# A nanobody against a bacterial four helix bundle protein

The target is a four helix bundle protein from bacteria: MSENEKLDNKEFAKILEKRTRTFAVSIIKLSGKLPNTTEGKVIKNQLTKSGTSIGANYREANRARSKADFRSKIKISESEASESQYWLEIILEMKWIKLEEMKIEIEEAGELLAIFTSIGKNLN

The starting nanobody, numbered sequentially like the target: EVQLQASGGGLVQAGGSLRLSCAASGSIRDLLITAWYRQSPGKERELVAKSILGTITYADSVKGRFTISNDAAKNTVDLQMNSLKPEDTAVYYCNARVPISGKRGYPGEQVWGQGTQVTVSS

In silico complex, binder last:
């Protein structure tokens, strides 16, 4: 692998780690708007866990010891993005948060899912 | 295997514009790093523009004049070149890849398109 490829990989990782961390913070703030009912607290807990786990697992993927270990962690980040998308859809259908107040998070969850799916495809 | 085909080059007067397109055989959404390079006679290939997850870097010599973008409808990575100068004369190449390792440096395959000639007359 050339020096330019190594630099691009490092920059890619830096960008995506920052992007997933930004998403995690956004999800935490969004979760704080959920109702304090029993069902609202369940969804708050689930969304917060899945939304923050995307970046946590990607960070671990970048410390992987093997290609197989890297792929495993990427698949987890992918799964957590998909799960986050599901909770956001639930929140919207319950009308707990208006679409205009969560549009950024909905779009970013989909984009992160697509990014991790693409990374995973290249590892097969 | 993804294949790239660059097109859109030609002869243009200084101050003019050209739009280069790089067609991909697979979905451009799977190309997480895309770039345009150029090579003038007797010189080494140099970076013109690079996009990493939508974060764009331009060579200082083209900043403000060139724009890299994706065209989802045409499935291309484009380079819009405005205010062209004779110094922009070169063969332009597109490049793409999906990194598979991030910081640990596992190999990612990169793909080069065939070049397209851009000639800017004074």
């Amino acid at each position: 692998m050339s020096e330019n490829e190594k630099l691009d990989n490092k920059e890619f990782a830096k960008i995506l780690e920052k992007r997933t961390r930004t998403f995690a913070v956004s999800i935490i703030k969004l979760s704080g708007k959920l109702p304090n009912t029993t069902e609202g607290k369940v969804i708050k807990n689930q969304l917060t866990k899945s939304g923050t786990s995307i970046g946590a697992n990607y960070r671990e993927a970048n410390r992987a010891r093997s290609k197989a270990d890297f792929r495993s962690k990427i698949k987890i980040s992918e799964s957590e993005a998909s799960e986050s998308q599901y909770w956001l859809e639930i929140i919207l259908e319950m009308k707990w948060i208006k679409l205009e107040e969560m549009k950024i998070e909905i779009e970013e969850a989909g984009e992160l899912l697509a990014i991790f799916t693409s990374i995973g495809k290249n590892l097969n | 295997e993804v294949q790239l085909q660059a097109s859109g080059g030609g002869l243009v007067q200084a101050g003019g514009s050209l739009r280069l397109s790089c067609a991909a055989s697979g979905s451009i959404r799977d190309l997480l790093i895309t770039a345009w390079y150029r090579q003038s006679p007797g010189k080494e290939r140099e970076l013109v523009a690079k996009s990493i997850l939508g974060t764009i870097t331009y060579a200082d010599s083209v900043k403000g004049r060139f724009t890299i973008s994706n065209d989802a409808a045409k499935n291309t990575v484009d380079l819009q070149m405005n205010s062209l100068k004779p110094e922009d004369t070169a063969v332009y190449y597109c490049n793409a890849r999906v990194p598979i390792s991030g910081k640990r440096g596992y190999p990612g395959e990169q793909v080069w398109g065939q070049g397209t000639q851009v000639t800017v007359s004074s």

All structures and binding changes here are computed predictions, not measurements.

## CDR3 and its CDR2 neighbors

Would changing the binder's Tyr106 to Glu hurt how it sticks to the target? No, likely no real effect. The ring's packing against target Ser66 gives way to a backbone hydrogen bond with target Asn9, apparently an even trade. The starting design remains the running best.

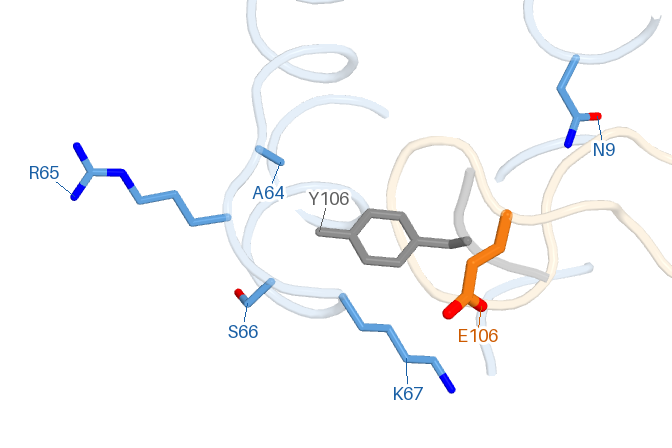
Tyr106 to Glu near target Asn9 and Ser66, with the old side chain gray, the new one orange and target residues blue. Throughout, dashed lines are the polar contacts of just the one model drawn; the text goes by what most predictions agree on, which may be fewer bonds.

Are Ser101 to Gly, Lys103 to Tyr and Arg104 to Ala together likely to strengthen binding? No, they are probably neutral. All three original residues only graze the target. Tyr103 gains packing against target Lys10, Ala13, Asn62 and Arg63, plus a backbone hydrogen bond, but the set brings no net benefit.

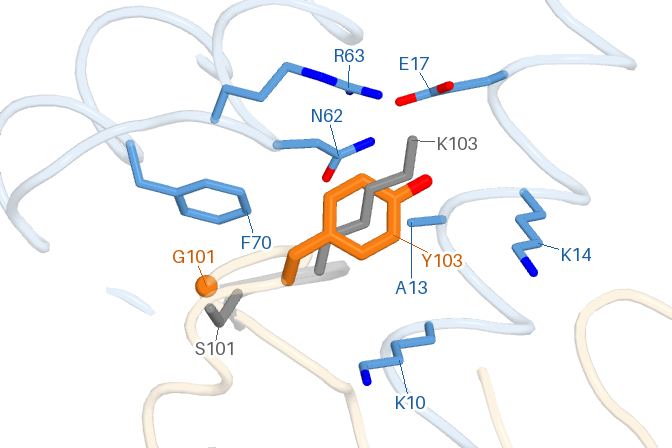
Lys103 to Tyr and Ser101 to Gly, with target Lys10, Ala13, Asn62, Arg63 and Phe70.

Can Ile52 to Thr with Lys103 to Leu be regarded as beneficial? No, the pair is predicted to be detrimental. Thr52 still meets target Phe12 and Ile15 but loses Glu11, while Leu103 hardly reaches the target. A smaller, more polar residue may cover this greasy patch less well, though either substitution could be responsible.

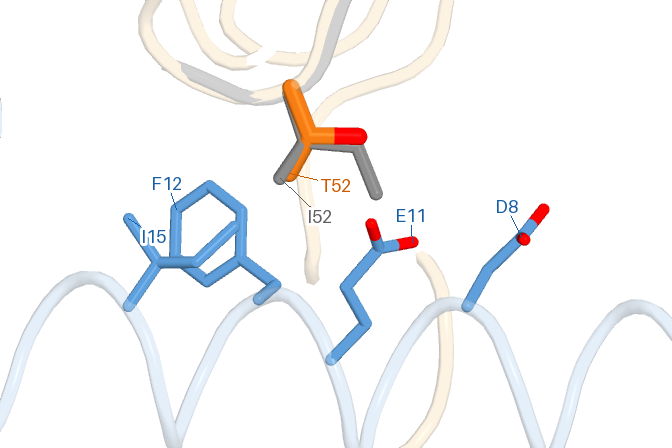
Ile52 to Thr beside target Glu11, Phe12 and Ile15.

Judge the variant with Ile100 to Pro and Ser101 to Pro: does binding drop? No, it is expected to hold steady. The nanobody shifts, and its Pro107 gains contact with target Asn9, but position 100 leaves target Leu123 and Pro99 leaves target Phe12. The prolines are not carried forward.

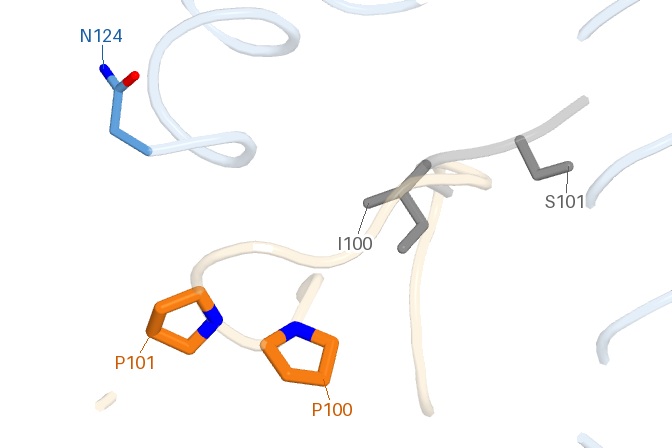
Ile100 to Pro and Ser101 to Pro near target Asn124, with the old binder laid onto the new pose.

Would Leu53 to Lys hurt the binder's grip? Yes, it is predicted to hurt badly. Leucine nestles among target Phe12, Ile15, Leu16 and Ile115, whereas the lysine variant has no reliable modelled placement. Burying a charge among those hydrophobic side chains is probably too costly.

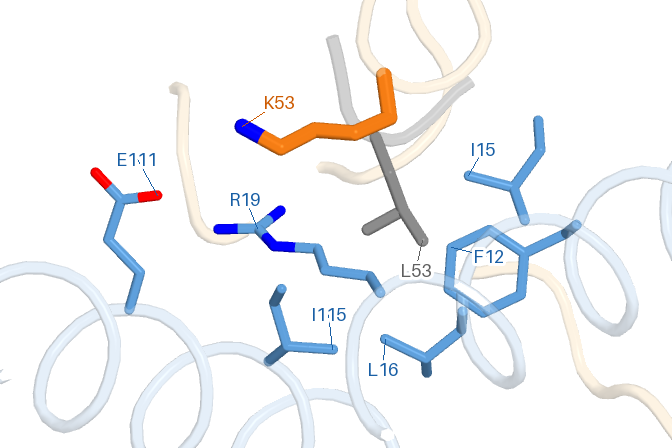
Leu53 to Lys amid target Phe12, Ile15, Leu16 and Ile115.

Is Val98 to Leu with Arg104 to Glu likely to strengthen binding? No, probably neutral. Leucine rests on target Asn122 as valine does, and position 104 still just brushes target Ala64 and Arg65. Even a charge reversal seems to matter little at this fringe.

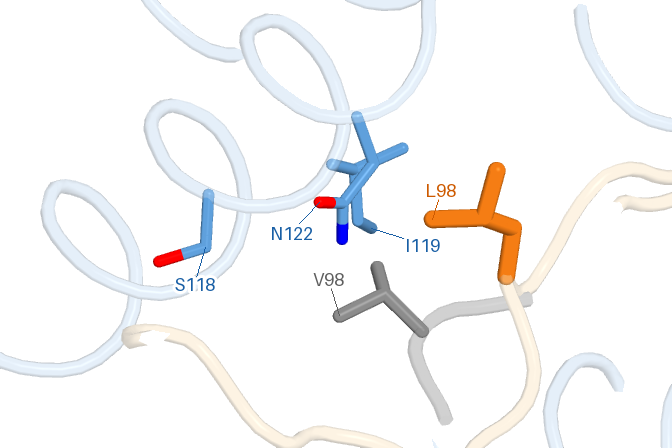
Val98 to Leu near target Ser118, Ile119 and Asn122.

Can Arg104 to Tyr be considered helpful for engaging the target? No, it is predicted to be inconsequential. Where arginine makes glancing contact, tyrosine lies against target Ala64, Arg65 and Ser66 and hydrogen bonds to the Arg65 backbone. These added contacts do not explain the flat result.

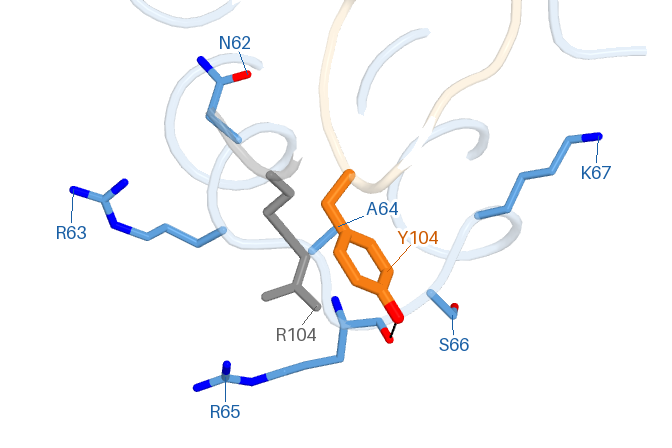
Arg104 to Tyr beside target Ala64, Arg65 and Ser66.

## CDR1, CDR3 and the surface around target Phe12

Judge Leu32 to Ile with Gly105 to Arg: does binding fall? Yes, it drops in the prediction. Leu32 touches target Phe12, Ile115, Ser118 and Ile119, but isoleucine keeps only Phe12, and the binder's Asp30 loses its hydrogen bond to Ser118. Arg105 finds no lasting partner. Isoleucine's earlier branching may fit poorly, though its effect is not isolated.

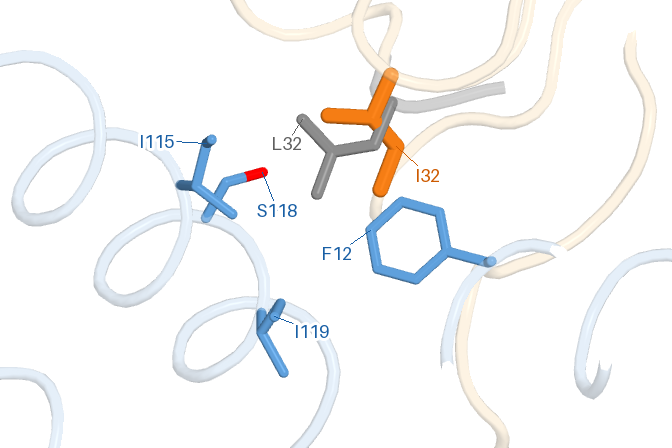
Leu32 to Ile with target Phe12, Ile115, Ser118 and Ile119.

Would Ile100 to Pro, Lys103 to Phe and Tyr106 to Glu hurt binding? No, they should help, actually. Phe103 replaces a barely engaged lysine and spreads across target Ala64, Arg65, Ser66, Lys67 and Phe70. Pro100 moves from target Leu123 to Phe12, and Glu106 again trades target Ser66 for Asn9. The broad aromatic contact is a plausible contributor, but no variant tests it alone. This trio becomes the running best.

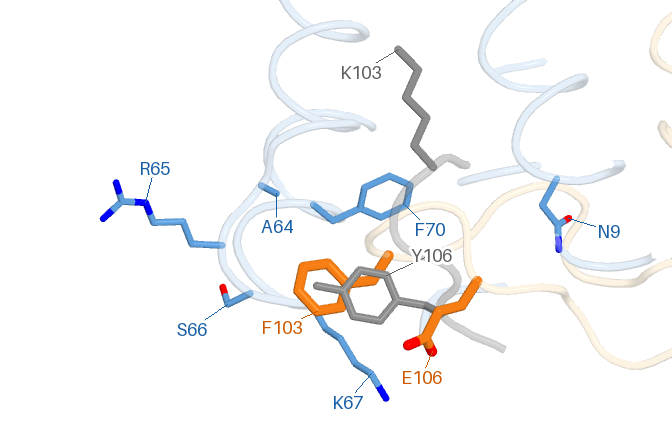
Lys103 to Phe and Tyr106 to Glu near target Asn9, Ala64 to Lys67 and Phe70, with the old binder laid onto the new pose.

Are Leu32 to Pro, Val98 to Ile and Phe103 to Leu likely to strengthen binding? No, they probably weaken it. Pro32 keeps target Phe12, now Leu32's only packing partner, and Ile98 sits closer to target Asn122. However, Leu103 retains only target Ser66 and Lys67, and the binder's Asp30 loses its salt bridge to target Lys121. Either loss could matter.

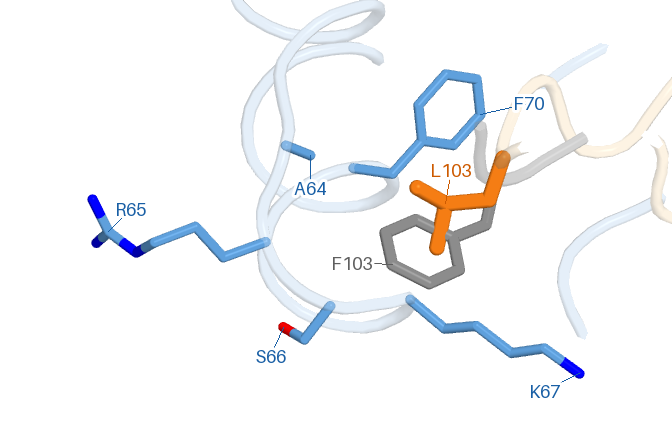
Phe103 to Leu against target Ala64 to Lys67 and Phe70.

Can Leu32 to Ile, Gly102 to Ala and Pro107 to Arg be regarded as beneficial? No, they are modelled as detrimental. Ile32 adds target Ile115, Ala102 stays marginal, and Arg107 turns packing on target Glu5 into a salt bridge. Yet Asp30 again parts from target Lys121, which may outweigh those gains.

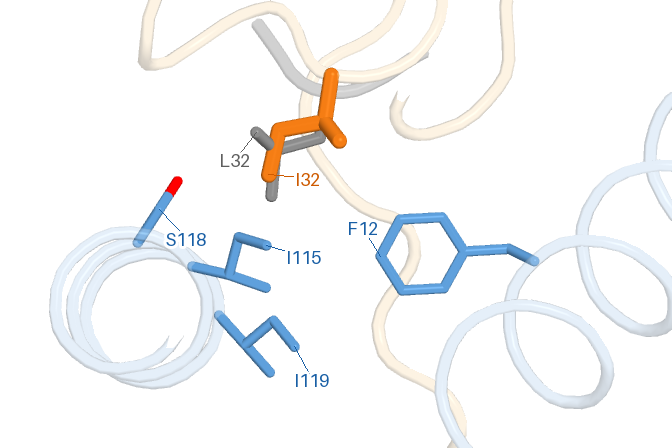
Leu32 to Ile near target Phe12 and Ile115.

Judge the Gly102 to Leu variant: does binding drop? No, it should hold steady. Glycine only skims target Phe70, while leucine reaches Phe12, Phe70 and Ile119. Meanwhile, the binder loses Pro100's contact with Phe12, Arg97's salt bridge to target Asp8 and Glu106's bond to target Asn9. These seem to cancel out, and glycine stays.

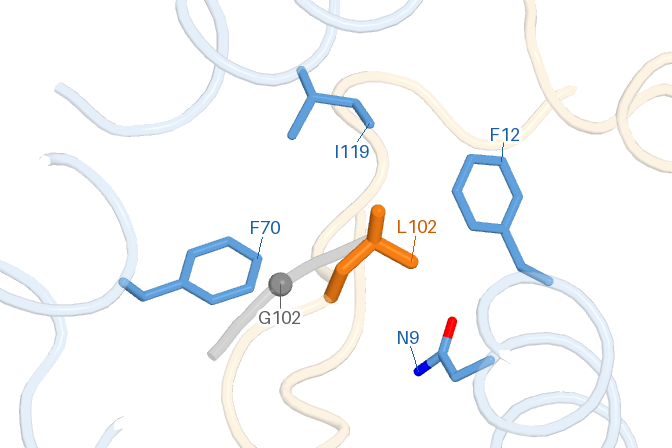
Gly102 to Leu among target Phe12, Phe70 and Ile119.

## Around CDR2 and along CDR3

Would Asp30 to Glu, Leu53 to Tyr and Pro99 to Tyr hurt binding? Yes, severely, by prediction. The original residues engage target Ser118 and Lys121, the hydrophobic patch, and Asn122, respectively; the variant cannot be placed with confidence. Tyrosine may be too bulky for Leu53's niche, but the other substitutions could also be responsible.

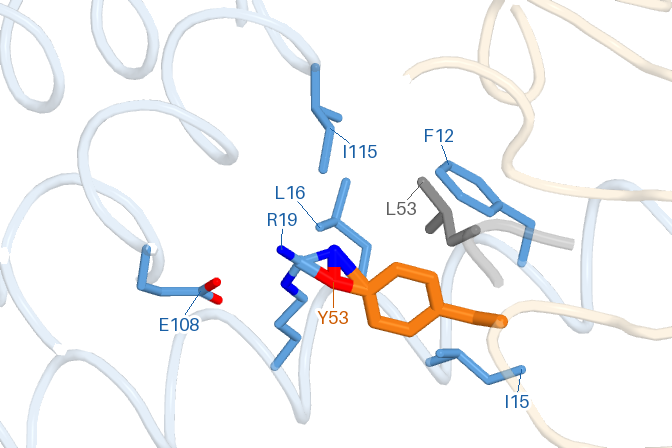
Leu53 to Tyr with target Phe12, Ile15, Leu16 and Ile115.

Is Ile52 to Leu likely to strengthen binding? No, it probably weakens it. Isoleucine spans target Asp8, Glu11, Phe12 and Ile15, while leucine keeps only Glu11 and Phe12. The two are equally large and similarly greasy, so shape appears to matter here.

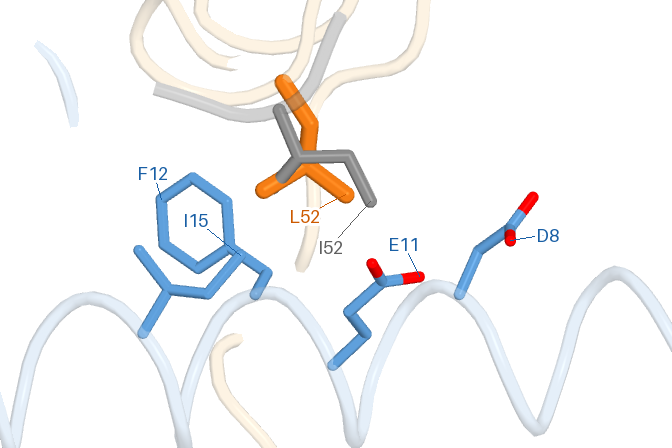
Ile52 to Leu beside target Asp8, Glu11, Phe12 and Ile15.

Can Ile33 to Val, Phe103 to Leu and Gly105 to Pro be counted as beneficial? No, they are expected to be detrimental. Val33 keeps target Phe12 and Pro105 gains target Met1, but Leu103 gives up target Lys67 and Phe70, and Glu106 lets go of target Asn9. Leucine may cover this loop less well than an aromatic ring, though it never appears as a lone substitution.

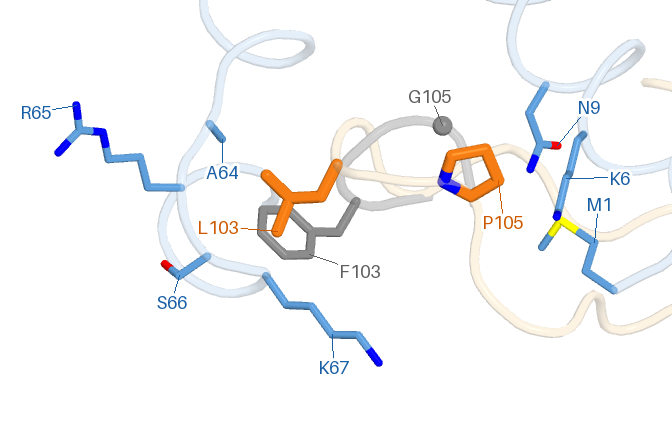
Phe103 to Leu and Gly105 to Pro, with target Met1, Asn9 and Ala64 to Lys67.

Judge the Gly54 to Lys variant: does binding drop? No, it is predicted to climb. Glycine has no stable contact, whereas lysine forms a salt bridge with target Glu111, and neighboring Leu53 gains a backbone hydrogen bond to target Arg19. Unlike at position 53, the positive charge finds an acidic partner, which probably explains the gain. Lys54 joins the running best.

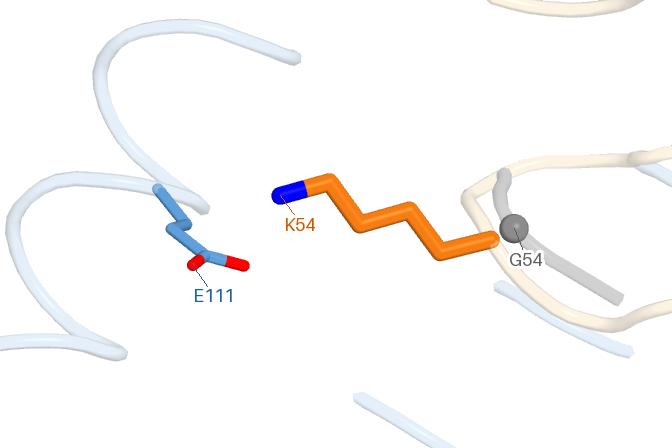
Gly54 to Lys beside target Glu111.

Would Ser101 to Pro with Pro107 to Gly hurt the binder's hold? No, the pair should help. Serine scarcely meets target Phe70, but Pro101 settles against target Asn9 and Phe12, as Pro100 leaves Phe12. Position 107 swaps packing on target Met1 for a backbone hydrogen bond to Asn9. Stiffening one part of the loop while freeing another may improve its fit. Both substitutions enter the running best.

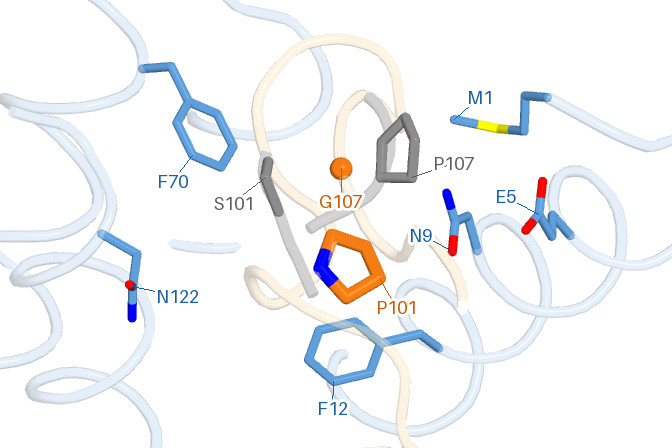
Ser101 to Pro and Pro107 to Gly, with target Met1, Asn9, Phe12 and Phe70.

Is Lys50 to Asn with Arg97 to Tyr likely to strengthen binding? No, it probably weakens it greatly. Lys50 forms salt bridges with target Asp8 and Glu11, and Arg97 with Asp8. Asn50 holds nothing steadily, and Tyr97 packs only against target Leu7. Leaving this acidic stretch without its positive partners is the likely cost.

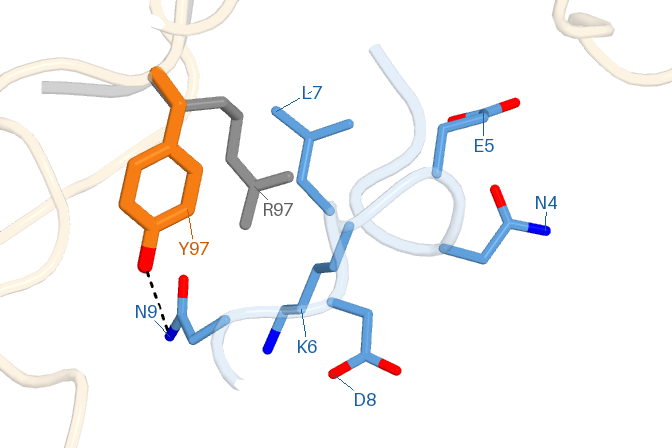
Arg97 to Tyr near target Glu5, Leu7 and Asp8.

## What this target wants

The overall best, predicted to bind far better than the start, carries Gly54 to Lys, Ile100 to Pro, Ser101 to Pro, Lys103 to Phe, Tyr106 to Glu and Pro107 to Gly: EVQLQASGGGLVQAGGSLRLSCAASGSIRDLLITAWYRQSPGKERELVAKSILKTITYADSVKGRFTISNDAAKNTVDLQMNSLKPEDTAVYYCNARVPPPGFRGEGGEQVWGQGTQVTVSS

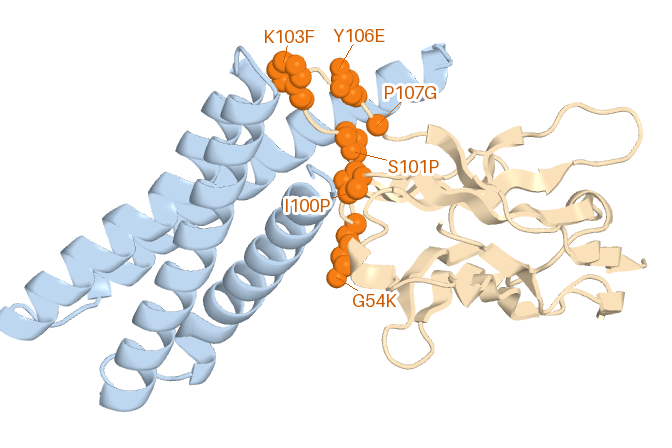
The final complex, with the target pale blue, the binder pale orange and substituted side chains as orange spheres.

The predictions favor a hydrophobic center around target Phe12 and Ile15, with isoleucine at binder position 52 and leucine at 53. Around it, they favor positive charges: Lys50 and Arg97 facing target Asp8 and Glu11, and Lys54 facing Glu111.

Results from combined substitutions also favor keeping Leu32 and the Asp30 salt bridge to target Lys121. In CDR3, they point to Phe103 across the target's Ala64 to Phe70 stretch, prolines at 100 and 101, and Gly107 beside target Asn9.

The predictions argue against a charge at 53, a reshaped side chain at 52, or removing the positive charges at 50 and 97 together. Extra contacts at 102 or 104 bring no expected gain on their own.